The target is a bacterial protein-tyrosine-phosphatase.

Target sequence: MGRHVLFVCTGNLCRSPLAEGILRKLLADRGINSIKVSSAGTFALTGWPAAELALEVAFHHKVDISSHRSRPISRELLDAADLVIGMERDHIIESNVVVKDGCGKYCLLSDFGPAHSRGREIEDPYGAPFDYFVSAYREIERHVEALLDHLVEHWGLNMPTDR

Starting minibinder sequence: MRRRRYANITLREAAYNIEAIGVYIERVEDEIRENDDGSPDFYRRIARRLKWIAWLADQVIDYLESQ

Backbone model:
């Protein structure tokens, strides 16, 4: 049965669309098609594209988020996800206001990776110069790579030719 | 003194910020009216939401002043 990873940030314009795009690209590169990846925001409007500089930094790394449209978190999205990943503790707090985490599926993106970096929050680059988007992208990518390693190990994901 | 960043948003993003401010102010009003239990956690949650709204407003101001 397919699994669902939901990334959550505040506006669903920068960090969570980048994380979504990066994970989708990594999964596609490995031929893994059994995971649904999506994103939403704790205080997001519906239907807005990713921030212009998020689109730009993604493009430079060959990550396509041009079709992204913002949306708020909802009970439906949170219930459907097997893993709900926030960028900051506030994203976890706001998700719990909508649906209390009875299954232990809410965590920070920084929880994936080396122990010394766990618990670190990823700062919102929205409105900052492009260099902040570059830094945010690199940090998100590092943790998404570690997340993928975790998913392969714990969700039984297999070799690229596995159909 | 409010924290400031350079305005690196577009006109479309400024329009997004204005709409978001309006929607989320209304939601904060409703929550205060309906759910104010006087607890520190409630006050912290409301303050956090207002700080985010203020930050969106600062971005629009910086954008407009840079034109």
């Amino acid at each position: 049965m397919g699994r669902h990873v939901l990334f959550v940030c505040t506006g669903n314009l920068c960090r969570s669309p980048l994380a979504e795009g990066i994970l989708r690209k990594l999964l596609a590169d490995r031929g893994i098609n059994s995971i649904k990846v999506s994103s939403a925001g704790t205080f997001a409007l519906t239907g807005w594209p990713a921030a212009e500089l998020a689109l730009e930094v993604a493009f430079h790394h060959k990550v396509d988020i041009s079709s992204h449209r913002s949306r708020p978190i909802s009970r439906e999205l949170l219930d459907a996800a097997d893993l709900v990943i926030g960028m900051e503790r506030d994203h976890i707090i706001e998700s719990n206001v909508v649906v209390k985490d009875g299954c232990g599926k809410y965590c920070l993106l920084s929880d994936f990776g080396p122990a010394h970096s766990r618990g670190r929050e990823i700062e919102d680059p929205y409105g900052a110069p492009f260099d902040y988007f570059v830094s945010a992208y690199r940090e998100i990518e590092r943790h998404v790579e570690a997340l993928l390693d975790h998913l392969v190990e714990h969700w039984g994901l297999n070799m690229p030719t596995d159909r | 003194m409010r924290r400031r960043r350079y305005a690196n948003i577009t006109l479309r993003e400024a329009a997004y910020n204005i709409e978001a401010i309006g929607v989320y102010i209304e939601r904060v009003e409703d929550e205060i009216r309906e759910n104010d239990d006087g607890s520190p956690d409630f006050y912290r949650r409301i303050a956090r939401r207002l700080k985010w709204i203020a930050w969106l407003a600062d971005q629009v101001i910086d954008y407009l002043e840079s034109q």

Every structure and binding outcome here is computed rather than measured.

## Step 1: W52Y

W52, on the binder's second helix, rests against target T10 and F43. Introducing W52Y is predicted to raise binding, and it enters the baseline. Tyrosine keeps both partners, so the contacts do not explain the gain; the smaller ring may simply fit more comfortably.

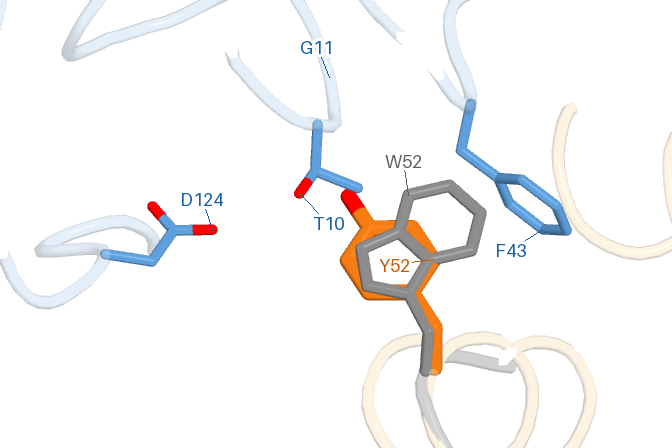
W52Y near target T10 and F43, with the old side chain gray, the new one orange and target residues blue. Only one of the repeated predictions is pictured each time, with dashes for its possible hydrogen bonds; the discussion ignores those that don't recur across predictions.

## Step 2: R5Y/N8H/Y16M

Binder R5 has no steady partner, N8 lies along target G127, A128 and P129, and binder Y16 covers target L13, L45 and W48. Bearing these swaps, the binder is predicted to bind far less strongly. Y5 reaches target A128, P129 and Y132, but binder H8 loses A128 and M16 keeps only W48. Uncovering the two target leucines is a likely cost.

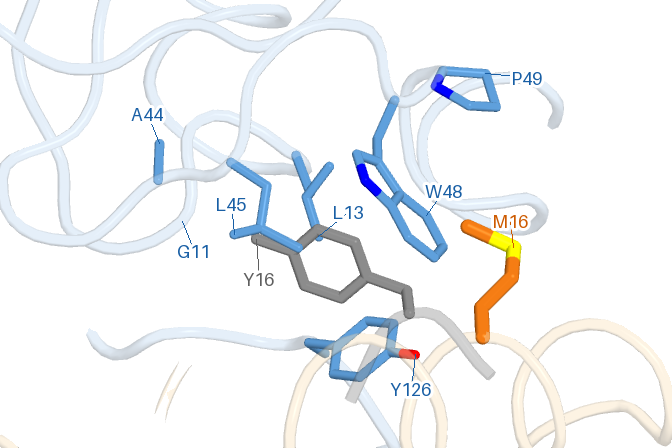
Y16M beside target L13, L45 and W48.

## Step 3: R4Y/N8H/R12G

N8H returns, with swaps at binder R4, which has no stable contact, and R12, which forms a salt bridge with target E52. Adding all three should leave predicted binding about the same, so the baseline stays. Y4 meets target A128 and P129, binder H8 keeps asparagine's contacts, and the bridge disappears. Gain and loss may cancel.

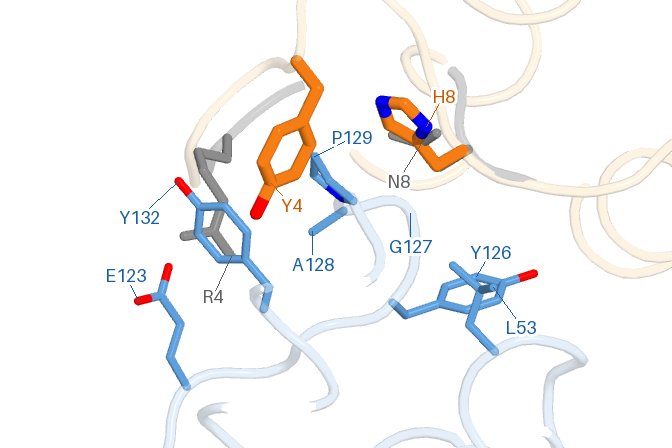
N8H and R4Y near target G127, A128 and P129.

## Step 4: I9L/E13D/E19Q

Binder I9 touches target Y126, and binder E19 touches target L45. Binder E13 lies against target A51 and Y126 and hydrogen-bonds to the E52 backbone. With these swaps in place, modelled binding falls sharply. Q19 adds target W48, but binder L9 and D13 only graze the surface. Aspartate, one carbon shorter than glutamate, probably cannot reach the same partners.

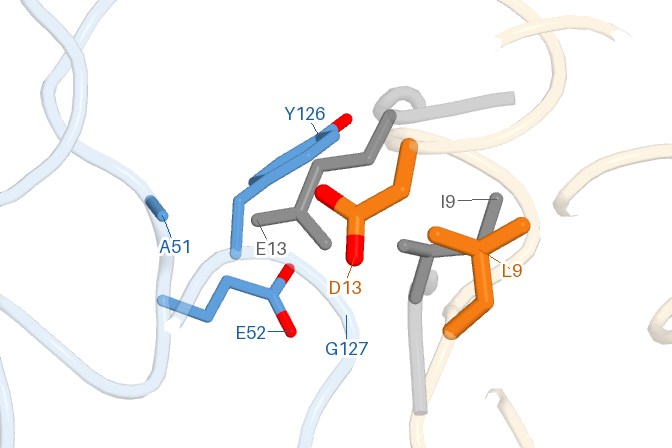
E13D and I9L near target A51, E52 and Y126.

## Step 5: R3H/I9A/L56I

Binder I9 and L56 both contact target Y126, while binder R3 has no regular partner. The prediction for this set is strongly unfavorable. I56 still meets the tyrosine, H3 and A9 hold nothing, and the binder shifts. Trimming position 9 may remove a support, though branched isoleucine could also disturb the second helix.

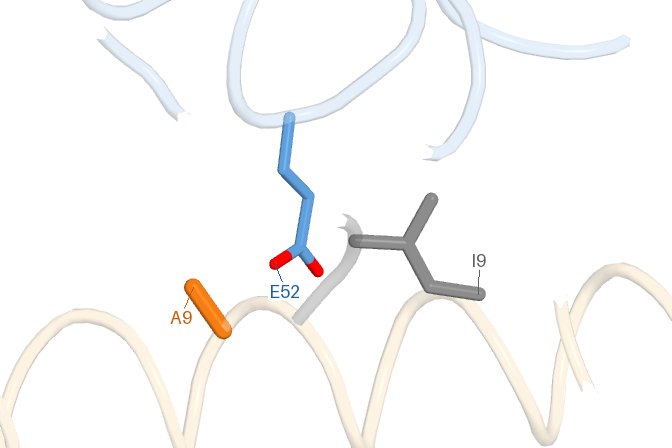
I9A near target E52, with the old binder laid onto the new pose.

## Step 6: R5Y/N8H/I21V

Binder R5 and I21 make no lasting target contact, while N8 shares a backbone hydrogen bond with target G127. Checked in silico, the trio looks like an upgrade, and it joins the baseline. H8 lies against target A128 and P129 without that bond, and binder Y5 and V21 stay unengaged. Elsewhere, binder Y24 gains target L45, and binder R27 gains target F43 and A44. The first helix may settle better, but no single swap can be credited.

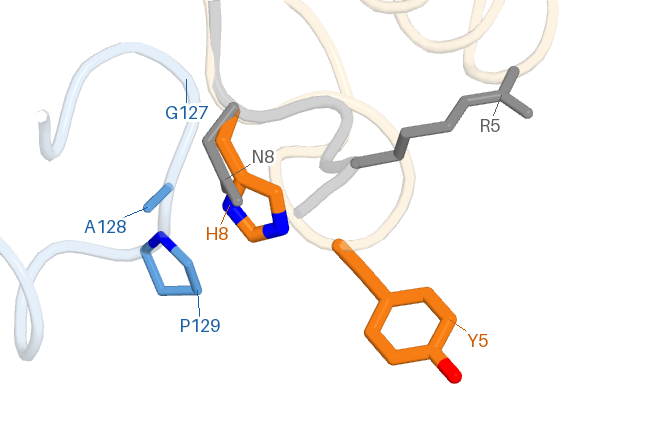
N8H and R5Y with target G127, A128 and P129.

## Step 7: R12K/Y16V/R49K

Binder R12 meets target P49 and E52, binder Y16 spans target L13, L45 and W48, and binder R49 engages target F43 and E94. Introducing these swaps is expected to lower binding. K49 keeps its partners, but K12 loses its salt bridge and V16 retains only target W48. Valine seems too small for this hydrophobic patch.

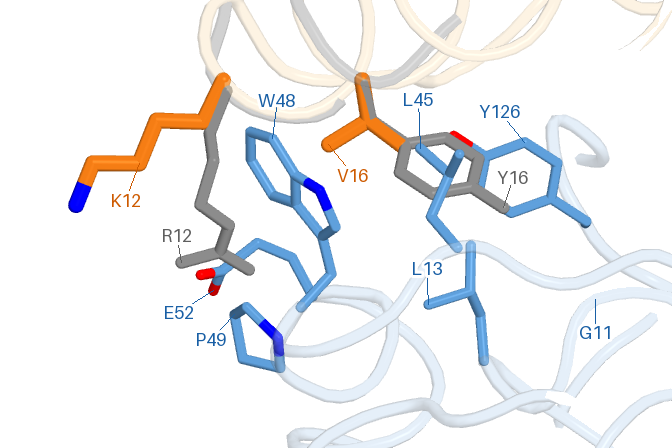
Y16V and R12K near target L13, L45, W48 and E52.

## Step 8: R49K

Binder R49, which leans on target F43 and pairs with E94, now changes alone. Bearing R49K, the binder is predicted to bind much less strongly. Lysine keeps both contacts and adds a salt bridge to target D90, yet the binder sits differently. The contacts leave the loss unexplained; arginine's broad, flat charged group may help set the orientation.

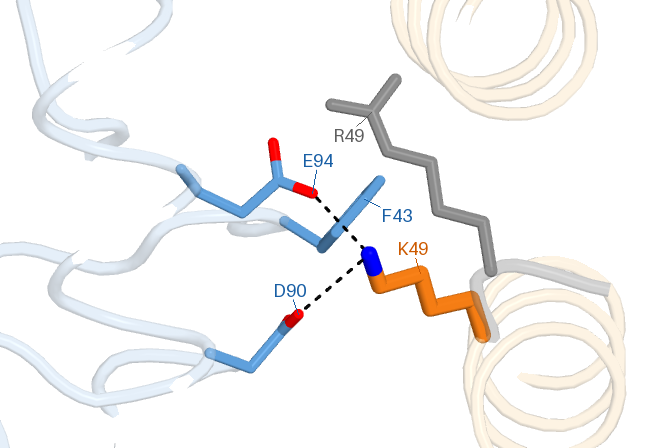
R49K among target F43, D90 and E94.

## Step 9: Y16M

This step isolates binder Y16, the ring over target L13, L45 and W48. Adding Y16M should make modelled binding weaker. Methionine touches target L13, W48 and Y126 but gives up L45, and binder E13 loses its contact with Y126. A flexible chain apparently covers this patch less well than a wide ring.

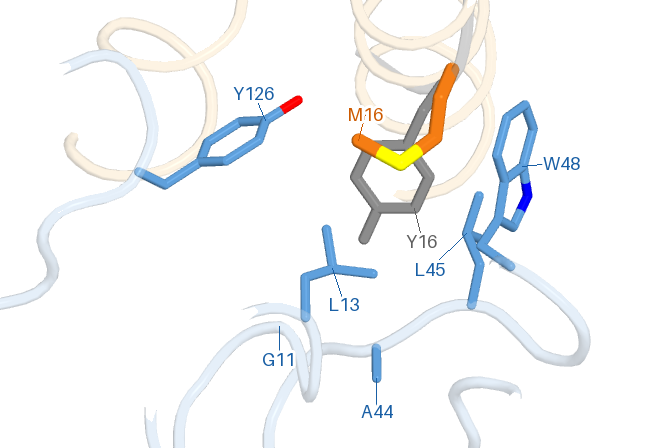
Y16M with target L13, L45, W48 and Y126.

## Step 10: R12M/Y24A/R45K

Binder R12 pairs with target E52, and binder R45 meets target E94 and V97. Binder Y24 lies across target F43, A44 and L45, hydrogen-bonding to the backbone there. With these swaps in place, predicted binding falls steeply. The binder takes another orientation, with M12 unengaged, A24 touching only target F43, and K45 pairing with target D90. Lost bulk at 24 and altered charge pairing could both contribute.

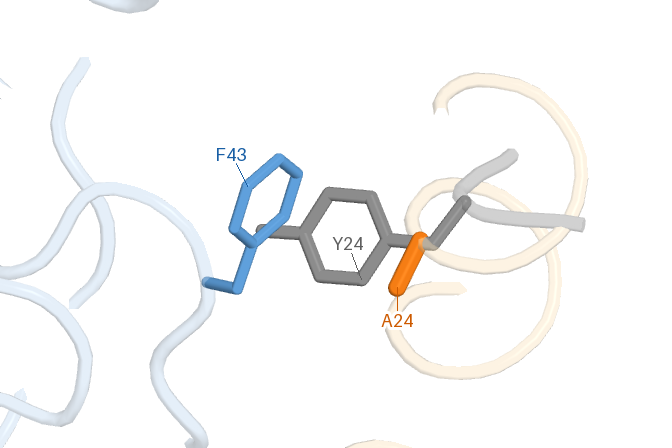
Y24A beside target F43, with the old binder laid onto the new pose.

## Step 11: Q59N

Binder Q59 rests on target Y126 and hydrogen-bonds to its backbone. Against this target, Q59N is computed to be unfavorable. Asparagine only brushes target Y126 and G127, and binder W55 loses target D124. The amide group is unchanged, so shorter reach is the likely cause.

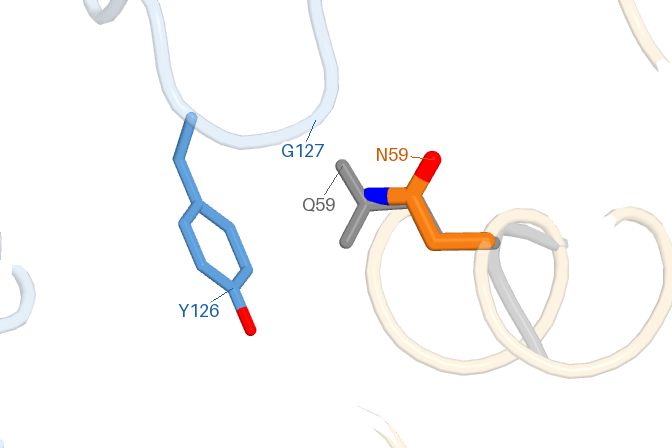
Q59N beside target Y126 and G127.

## Step 12: R3K/R4P/Y24L

Binder R3 and R4 lack steady partners, while Y24 covers target F43, A44 and L45. Checked in silico, this set looks like an improvement and becomes the baseline. L24 gives up the hydrogen bonds but still contacts target F43 and L45, and binder V28 replaces R27 against F43. Binder K3 stays free, and P4 skims target Y132. Leucine may suit this nonpolar surface, though proline could also help by stiffening the binder's loop.

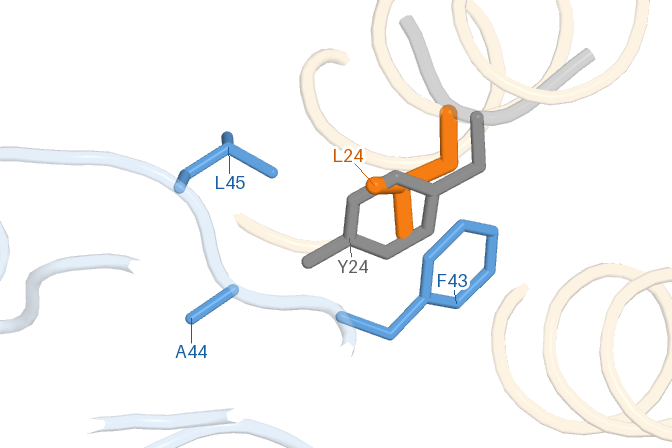
Y24L with target F43, A44 and L45.

## Step 13: A7M/N17L/E19Y

Binder A7 grazes target G127, binder N17 hydrogen-bonds to target Y126, and binder E19 touches target L45. Introducing these swaps is predicted to lower binding greatly. M7 presses on target G127 and Y19 adds target W48, but binder L17 and H8 each lose a hydrogen bond. The added bulk seemingly cannot replace those polar links.

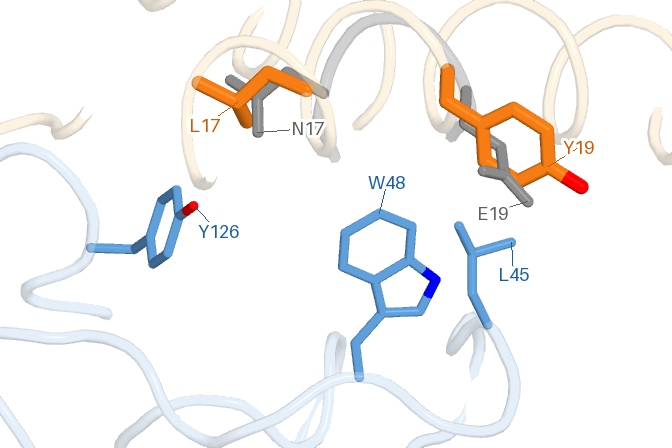
E19Y and N17L near target L45, W48 and Y126.

## Step 14: A7F/E19K/R27F

Binder A7 and E19, by target G127 and L45, change along with binder R27, which hydrogen-bonds to the target's A44 backbone. Bearing these swaps, the binder is expected to bind less strongly. F7 meets target G127, K19 moves to target W48, and F27 trades the bond for contact with target F43. Phenylalanine's lack of a side-chain donor may account for part of the loss.

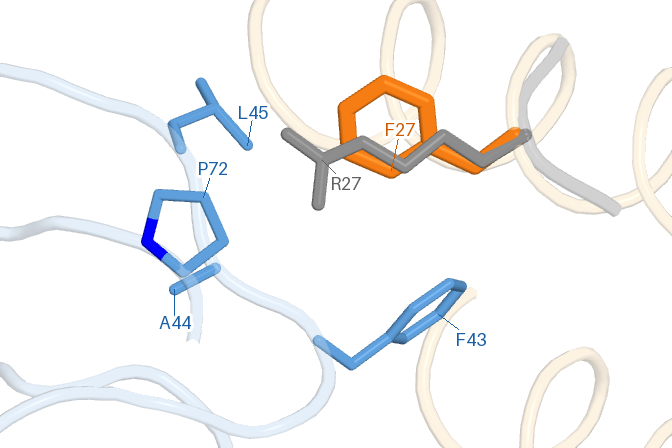
R27F near target F43, A44, L45 and P72.

## Step 15: Y16Q/E19I/N35A

Binder Y16 covers target L13, L45 and W48, binder E19 shares L45, and binder N35 has no steady contact. Adding these swaps should weaken computed binding. Q16 and I19 both touch only target W48, and binder E13 loses target A51 and Y126. Reduced cover of the target leucines again offers a plausible reason.

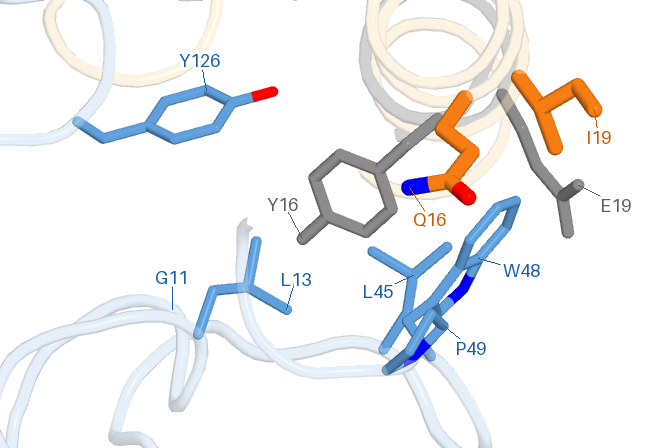
Y16Q and E19I near target L13, L45 and W48.

## Step 16: Y6W/L24F/R49K

Binder Y6 skims target G127, binder L24 contacts target F43 and L45, and binder R49 engages target F43 and E94. With these swaps in place, predicted binding falls a long way. The binder reorients: W6 grazes target W48, F24 trades target L45 for A44, and K49 adds target D90. The result resembles step 8, so R49K alone could explain it.

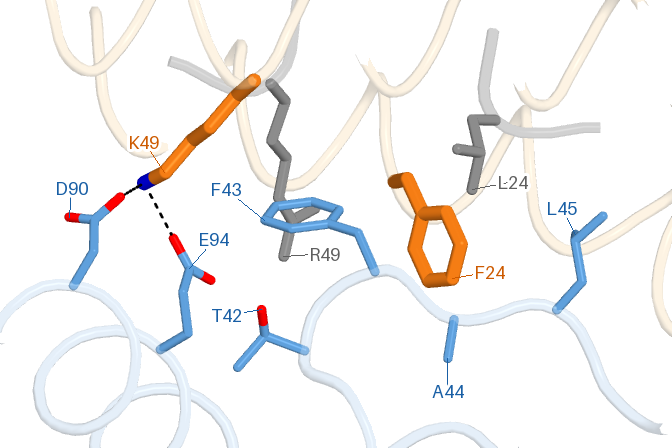
R49K and L24F near target F43, L45, D90 and E94.

## What this target wants

The best design is the baseline from step 12, carrying R3K/R4P/R5Y/N8H/I21V/Y24L/W52Y. It is predicted to bind far better than the start, with a confidently modelled interface.

Final sequence: MRKPYYAHITLREAAYNIEAVGVLIERVEDEIRENDDGSPDFYRRIARRLKYIAWLADQVIDYLESQ

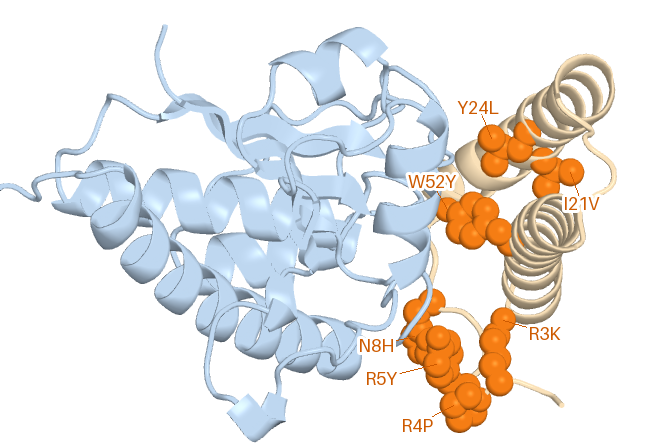
The final complex, with the target pale blue, the binder pale orange and side chains that differ from the start as orange spheres.

The predictions favor close-fitting cover of the target's hydrophobic surface. That means binder tyrosine at 16 over target L13, L45 and W48, and tyrosine rather than tryptophan at 52 against target T10 and F43. Leucine at 24 appears to suit target F43 and L45, although it arrives with other swaps.

Around target Y126, they favor polar side chains that can reach their hydrogen-bond partners: binder E13, N17 and Q59, of which only Q59 is tested alone. Target D90 and E94 are met by binder arginines at 45, 48 and 49, and at 49 positive charge alone is not enough. Binder positions 3, 4, 5 and 8 appear more tolerant.

The predictions argue against lysine at 49, losing the ring at 16, shortening 13 or 59, and probably putting hydrophobic residues in place of the hydrogen-bonding ones at 17 and 27.